Shaping a minibinder against a bacterial cupin

A phenylalanine stands out in the binding site of this bacterial cupin domain-containing protein: it offers a partner both a strand backbone for hydrogen bonding and an aromatic ring to lean against. The partner here is a 94-residue minibinder. All structures and binding effects below are computed predictions, not laboratory measurements.

Target: MMVRVEFDAGAVGAVHAHPHTQVTYVESGEFDVIIDGVETRLGPGDSFFVAPNLDHGAVCRKAGVLIDVFSPVREDFLDQDAEELY

Starting binder: DVVKETHKLVFNGALILRFDITRSDDGIEVEMSPEKKVGDYEPTAEDLEEAIALYKVLRDNAEEILGSPEAKEIFQAIVEALEELLEEVKAAEQ

That phenylalanine is target F49. The binder's first strand pairs with target S47 and F49, while its first helix runs from F49 across target V23, V69 and Y25. Residues belong to the binder unless marked as the target's. Each candidate is made from the incumbent, the best design so far, and its edits are kept only if it takes over.

What do H7L, N12K, L58Y and N61Y do to predicted affinity for the target?

Result: They lower it sharply. K12, in the loop after the first strand, keeps the backbone pairing with target F49 but loses the asparagine's hydrogen bond to the backbone of target A51. L7 gives up a hydrogen bond to target G45, and Y61 only grazes target M2. On the first helix, Y58 gains hydrogen bonds to the target backbone at V23, Y25 and I67, apparently too little compensation.

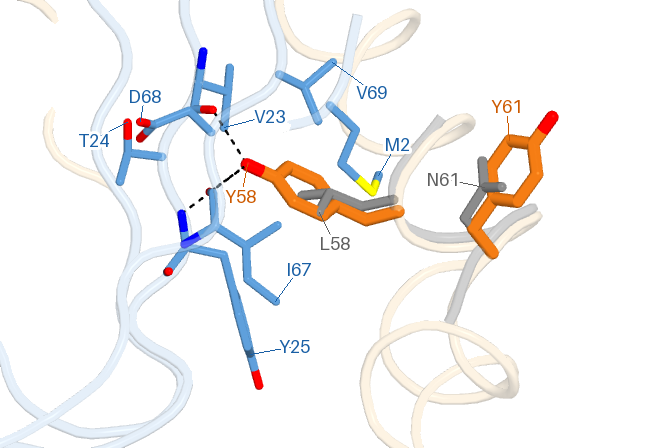
L58Y and N61Y near target M2, V23, Y25 and I67, with old side chains gray, new ones orange and target residues blue. The close-ups each come from a single predicted structure, whose polar contacts are dashed; the discussion ignores those that don't recur across predictions.

After H7K, N12Q, I16M and L54I, how well is the binder expected to bind?

Result: Probably far less well than before. Glutamine carries the same amide as asparagine on a longer arm, yet misses the bond to target A51. I54, on the first helix, keeps target V23 and V69 but lets go of T21, Q22 and F70. Shape may matter at both positions even when chemistry is conserved.

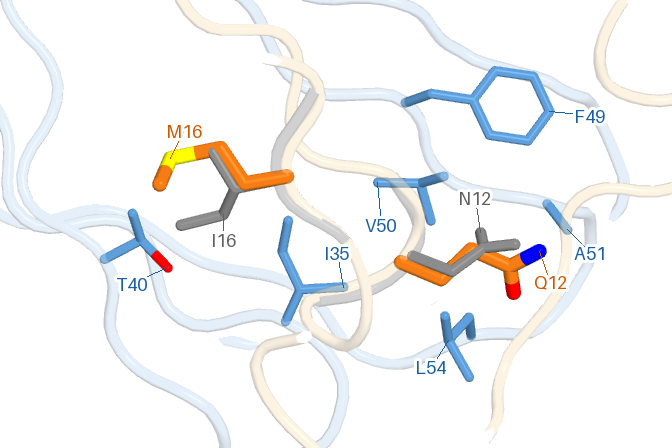
N12Q and I16M with target T40, F49, A51 and L54.

Which direction does computed affinity move with N12I, D47V, E50L and L54I?

Result: Steeply downward. I12 makes nonpolar contact with target I35 and L54 but forfeits the hydrogen bonds to target F49 and A51. L50 leaves target F49, and I54 again covers less than leucine. Added hydrophobicity seems a poor substitute for that fit.

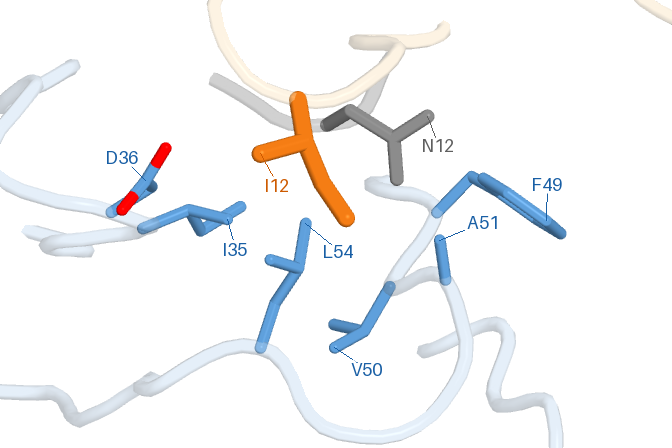
N12I with target I35, F49, A51 and L54.

What do V10A, K36N, A51I and P69K do to modelled binding?

Result: They impair it. A10 preserves the strand pairing but no longer reaches target T40 and L42, and E50 slips off target F49. The lost packing plausibly outweighs a new salt bridge from K8 to target D46 and a hydrogen bond from K37 to target T40.

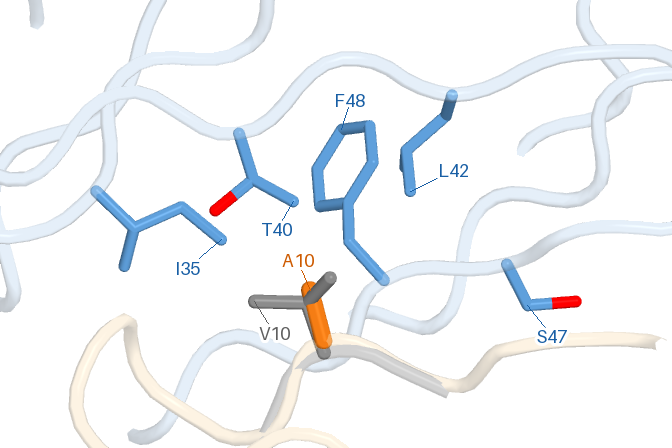
V10A with target T40, L42 and F48.

Relative to the incumbent, would K8E, E50D, A51G and L58G be expected to raise or lower binding?

Result: Lower it, most likely. E8 puts a negative charge beside target D46 and loses the hydrogen bond to the backbone of target R41. The glycines withdraw helix packing from target F49, Y25 and V69, and may also loosen the helix itself.

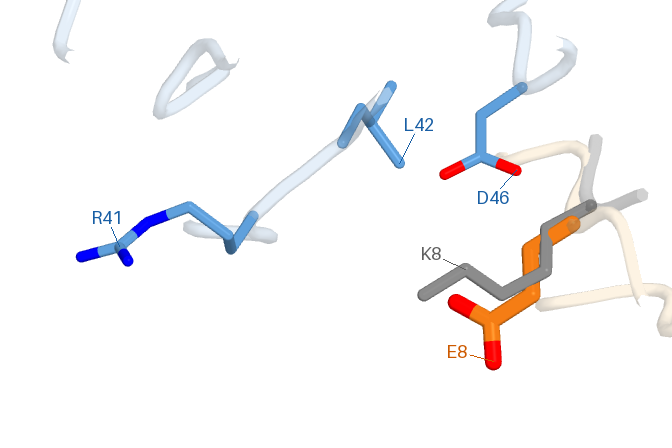
K8E with target R41, L42 and D46.

Which direction does predicted binding move with K37R, E49K, A51L and L66F?

Result: Upward, and this candidate becomes the incumbent with all four edits. L51 sets a larger nonpolar side chain against target F49. F66 leaves target I67 but stays with E27 and Y25, where ring-to-ring contact may help. R37 and K49 make no lasting target contact, so the hydrophobic edits are the likelier contributors, though neither is tested alone.

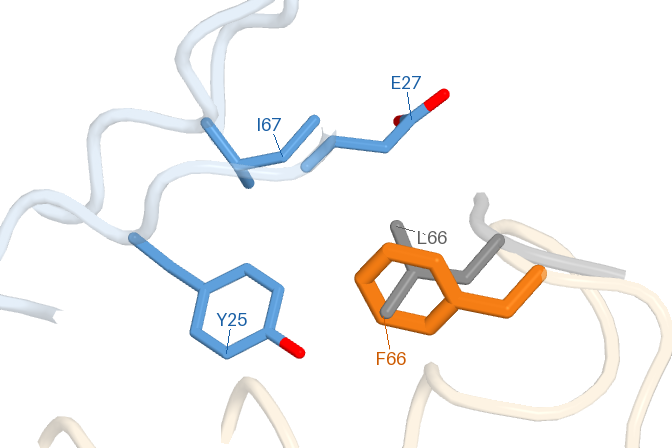
L66F with target Y25, E27 and I67.

What do H7D, K8L, L9I and I65E do to computed affinity?

Result: They leave it about unchanged, so the incumbent stays. L8 loses the hydrogen bond to target R41 but retains the backbone's bonds to target D46 and S47. D7 brings like charge near target D46 without evident net cost. This end of the strand may rely mainly on its backbone.

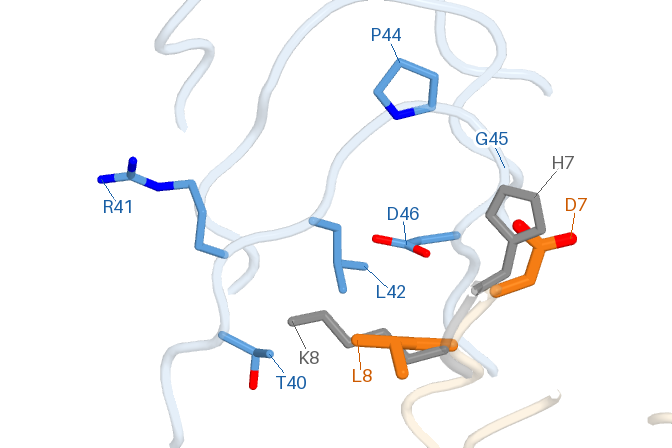
K8L and H7D with target R41, G45 and D46.

After V10L, N12I, Y55L and L58D, how well is the binder predicted to bind?

Result: Probably much less well. Positions 10 and 12 both lose their backbone pairing with target F49. L55 cannot replace the tyrosine's hydrogen bond to target S47, and D58 offers a charge where leucine covered target Y25, I67 and V69. Strand and helix both appear to suffer.

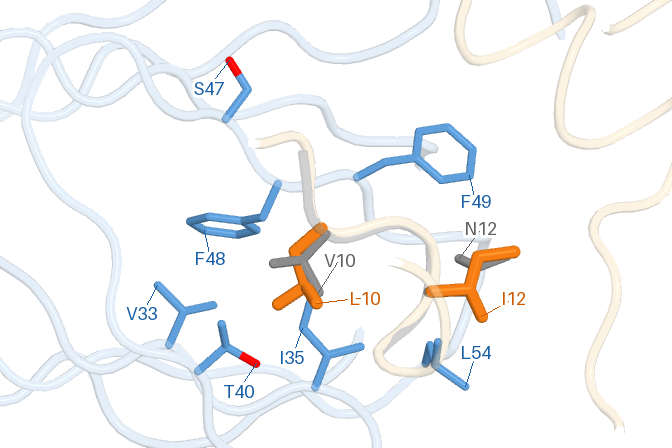
V10L and N12I with target I35, S47, F48 and F49.

Which way does modelled affinity move with V30A, V38I, L51V and A71K?

Result: Downward. V51 still meets target F49, I38 gains contact with target V38, and K71 brushes target Y25. The contacts give no clear explanation. Valine may cover F49 less fully, or V30A, away from the interface, may weaken the binder's fold.

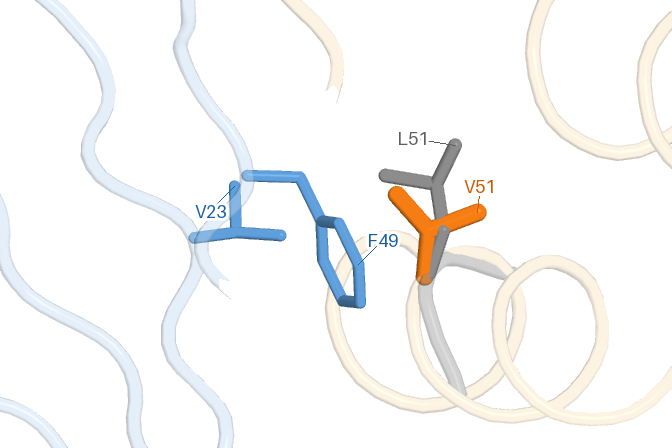
L51V with target V23 and F49.

What effect do V10A, F11N, E50K and F66Y have on predicted binding?

Result: They impair it severely. No reliable bound arrangement emerges, so new contacts cannot be described. In the incumbent, V10, F11 and E50 all engage target F49, and disturbing them together may undermine that part of the interface.

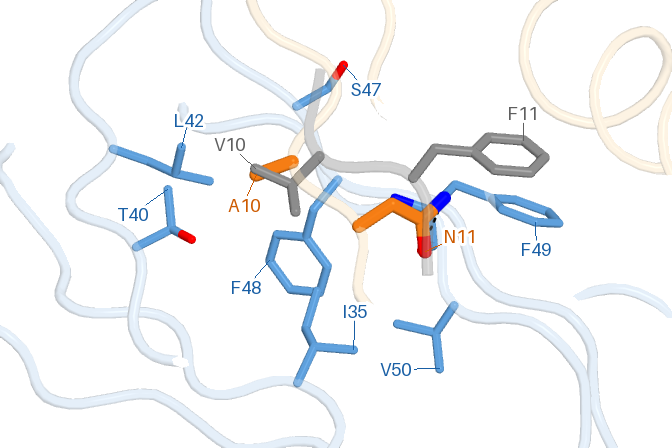
V10A and F11N with target T40, F48 and F49.

Would H7Q, S24D, M32L and D40G be expected to raise or lower binding relative to the incumbent?

Result: Neither; they would likely leave it about the same, and the incumbent stays. Q7 still rests against target G45 but lacks the histidine's hydrogen bond to the backbone of target P44. A new salt bridge from K8 to target D46 may offset that loss. Positions 24, 32 and 40 have no persistent target contact before or after.

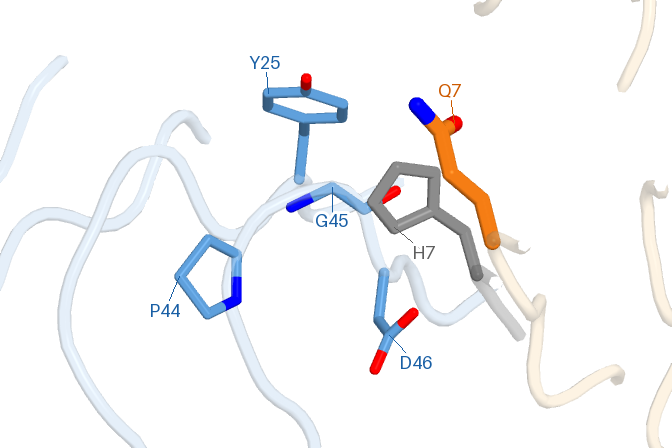
H7Q with target P44, G45 and D46.

Which direction does computed binding move with G13M, E50L, L51W and N61Y?

Result: Sharply downward. M13 reaches from its loop to target I35, V38 and T40, while W51 spreads over target V23 and S47 through F49. However, L50 leaves target F49, Y61 leaves target M2, and binder L54 loses target T21. The bulkier residues may win contacts by displacing well-seated neighbours.

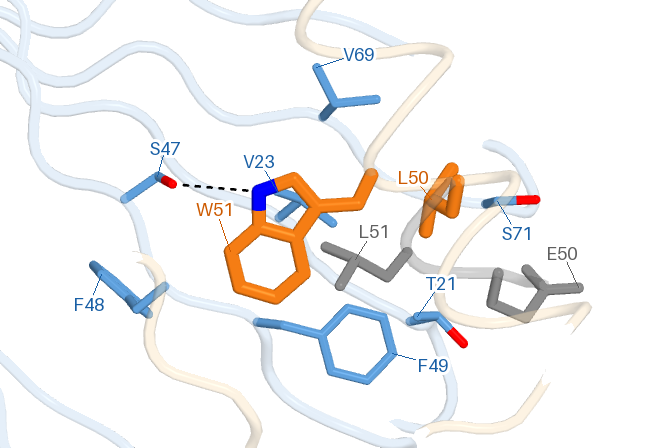
E50L and L51W with target T21, V23, S47, F49 and S71.

What do L9I, F11I, D47S and L54F do to modelled affinity for the target?

Result: They lower it. I11 and S47 both remain against target F49, and position 9 hardly engages the target either way. F54 keeps target V23 and V69 but loses T21, Q22 and S71, while its neighbour Y55 comes off target V23. A rigid ring, like isoleucine before it, seems to fit this spot less well than leucine.

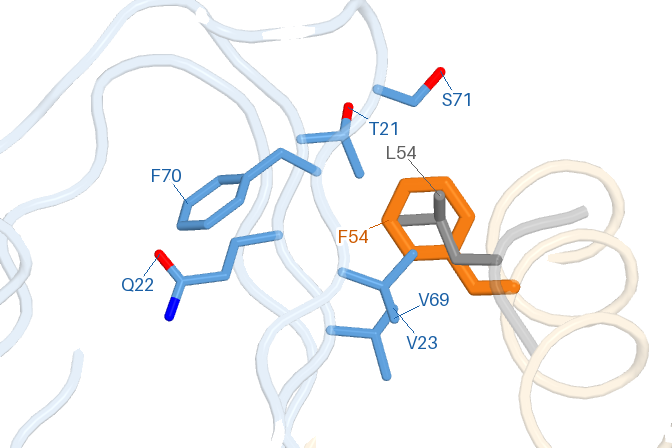
L54F with target T21, Q22, V23, V69 and S71.

After F11Y, G13I, E50M and F75Y, how well is the binder expected to bind?

Result: Probably far less well. Y11 stays on target F49, I13 settles against target I35 and V38, and Y75 on the second helix adds a hydrogen bond to target Y25. Yet M50 and the unedited N12 both stop packing against target F49, and V10 loses target I35. Uncovering the aromatic ring may cost more than the outlying contacts return.

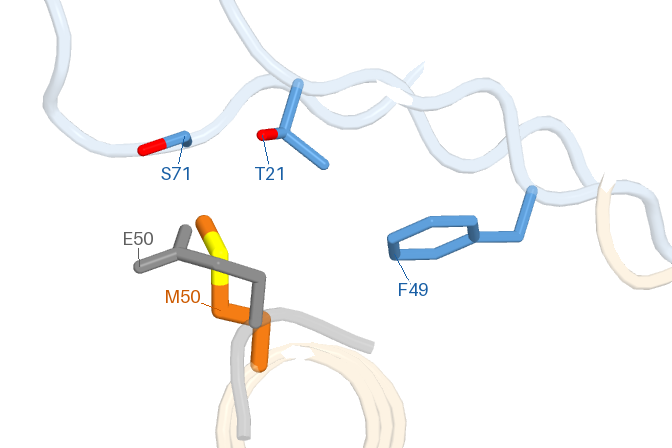
E50M with target T21, F49 and S71.

Which direction does predicted affinity move with L9F, L51A, L58A and A92E?

Result: Downward. A58 only skims target M2 and V69, where leucine lay across target Y25, I67 and V69. A51 still meets target F49, but with a much smaller side chain. F9 adds no firm contact and E92 is outside the interface, so thinner nonpolar packing along the first helix is the likeliest cause.

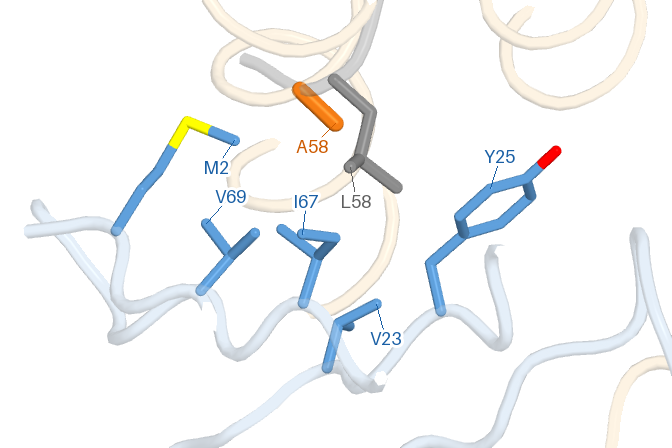
L58A with target M2, Y25, I67 and V69.

What do K49E, L51V, V57I and F66L do to computed binding?

Result: They impair it. L66 regains target I67 as L58 loses it, V51 touches target V23 as well as F49, and I57 stays on target V69. These contacts do not readily explain the drop. The candidate undoes two carried edits and shrinks a third, which fits a preference for L51 or F66 without separating them from each other or from the charge at position 49.

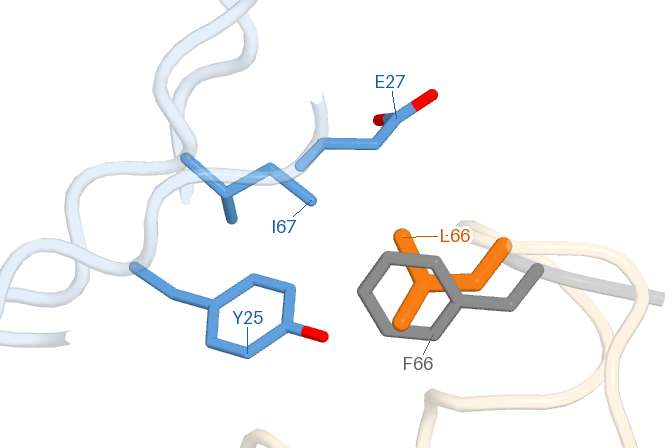
F66L with target Y25, E27 and I67.

Relative to the incumbent, would H7E, F11M, D47T and L54D be expected to raise or lower binding?

Result: Lower it greatly, most likely. The binder's placement on the target becomes too uncertain to read contacts from. In the incumbent, L54 nestles among target T21, Q22, V23, V69 and S71. Burying a charged aspartate between those valines should be costly, making L54D the leading suspect, although the edits at 11 and 47 also alter neighbours of target F49.

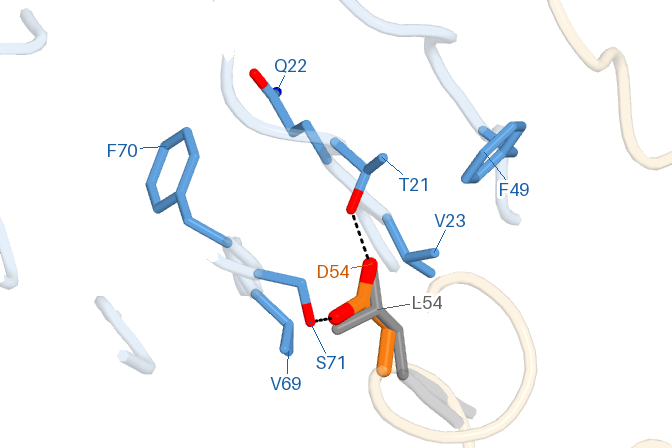
L54D with target T21, Q22, V23, V69 and S71.

Which direction does modelled binding move with H7N, P34V, G39P and A71K?

Result: Upward, and the candidate takes over as incumbent with all four edits. N7 hydrogen bonds to the backbone of target G45 instead of P44. K71, on the second helix, bonds to target Y25, which it merely brushed in an earlier candidate. K8 gains a salt bridge with target D46, and R37 now bonds to target T40 and the backbone of E39. V34 and P39 make no lasting target contact, but they flank R37 and may help position its loop. No single edit can be credited.

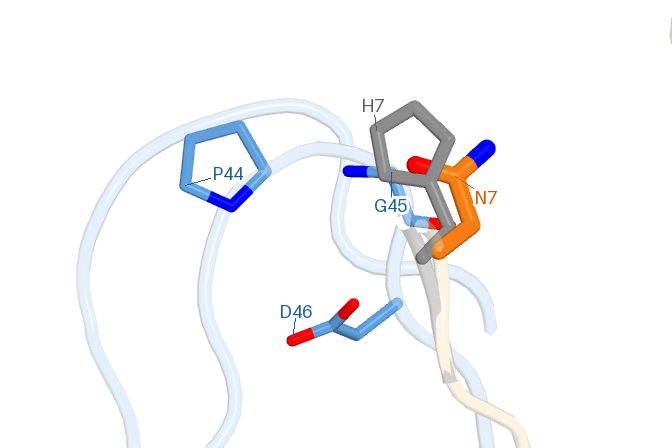
H7N with target P44, G45 and D46.

What do N12L, G13Y, L51F and Y55L do to predicted affinity?

Result: They lower it steeply. L12 keeps the backbone pairing with target F49 but loses the hydrogen bond to target A51. L55 falls out of contact, surrendering the tyrosine's packing on target V23 and its bond to target S47. Y13 reaches target I35, D36 and V38, and F51 adds target V23, but this extra surface apparently cannot make up for the losses.

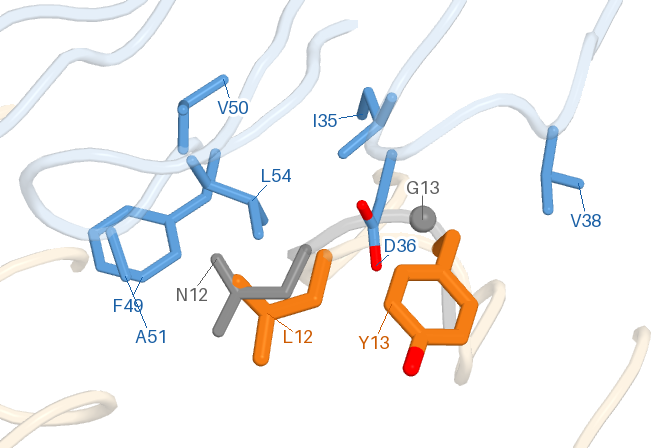
N12L and G13Y with target I35, D36, V38, F49 and A51.

The best design overall carries K37R, E49K, A51L and L66F together with H7N, P34V, G39P and A71K. It is predicted to bind better than the starting binder, and its interface is modelled with confidence.

Final binder: DVVKETNKLVFNGALILRFDITRSDDGIEVEMSVEKRVPDYEPTAEDLKELIALYKVLRDNAEEIFGSPEKKEIFQAIVEALEELLEEVKAAEQ

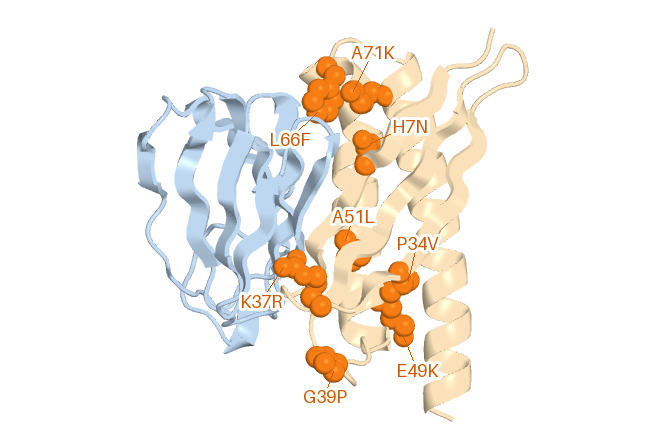
The whole final complex, with the target pale blue, the binder pale orange and the side chains that differ from the start as orange spheres.

Against this target, the predictions favor a strand whose backbone pairs with target S47 and F49. Valine suits position 10, beside target I35, T40 and F48, and asparagine suits position 12, where it bonds to the backbone of target A51. Every candidate that replaces that asparagine or enlarges G13 fares far worse, though always alongside other edits. Positions 7 to 9 look more tolerant, but an acid at 8 faces target D46, where lysine can form a salt bridge.

The predictions also favor surrounding the ring of target F49 with F11, E50 and L51, then covering target V23, V69 and Y25 with leucines at 54 and 58. Tyrosine at 55 adds a hydrogen bond to target S47, and phenylalanines at 66 and 75 meet target Y25. At the rim, polar side chains such as N7, R37 and K71 supply further hydrogen bonds. The things to avoid appear to be a charge at 54 or 58, a differently shaped side chain at 54, small residues at 51 and 58, and added bulk that gains contacts at the expense of the fit around target F49.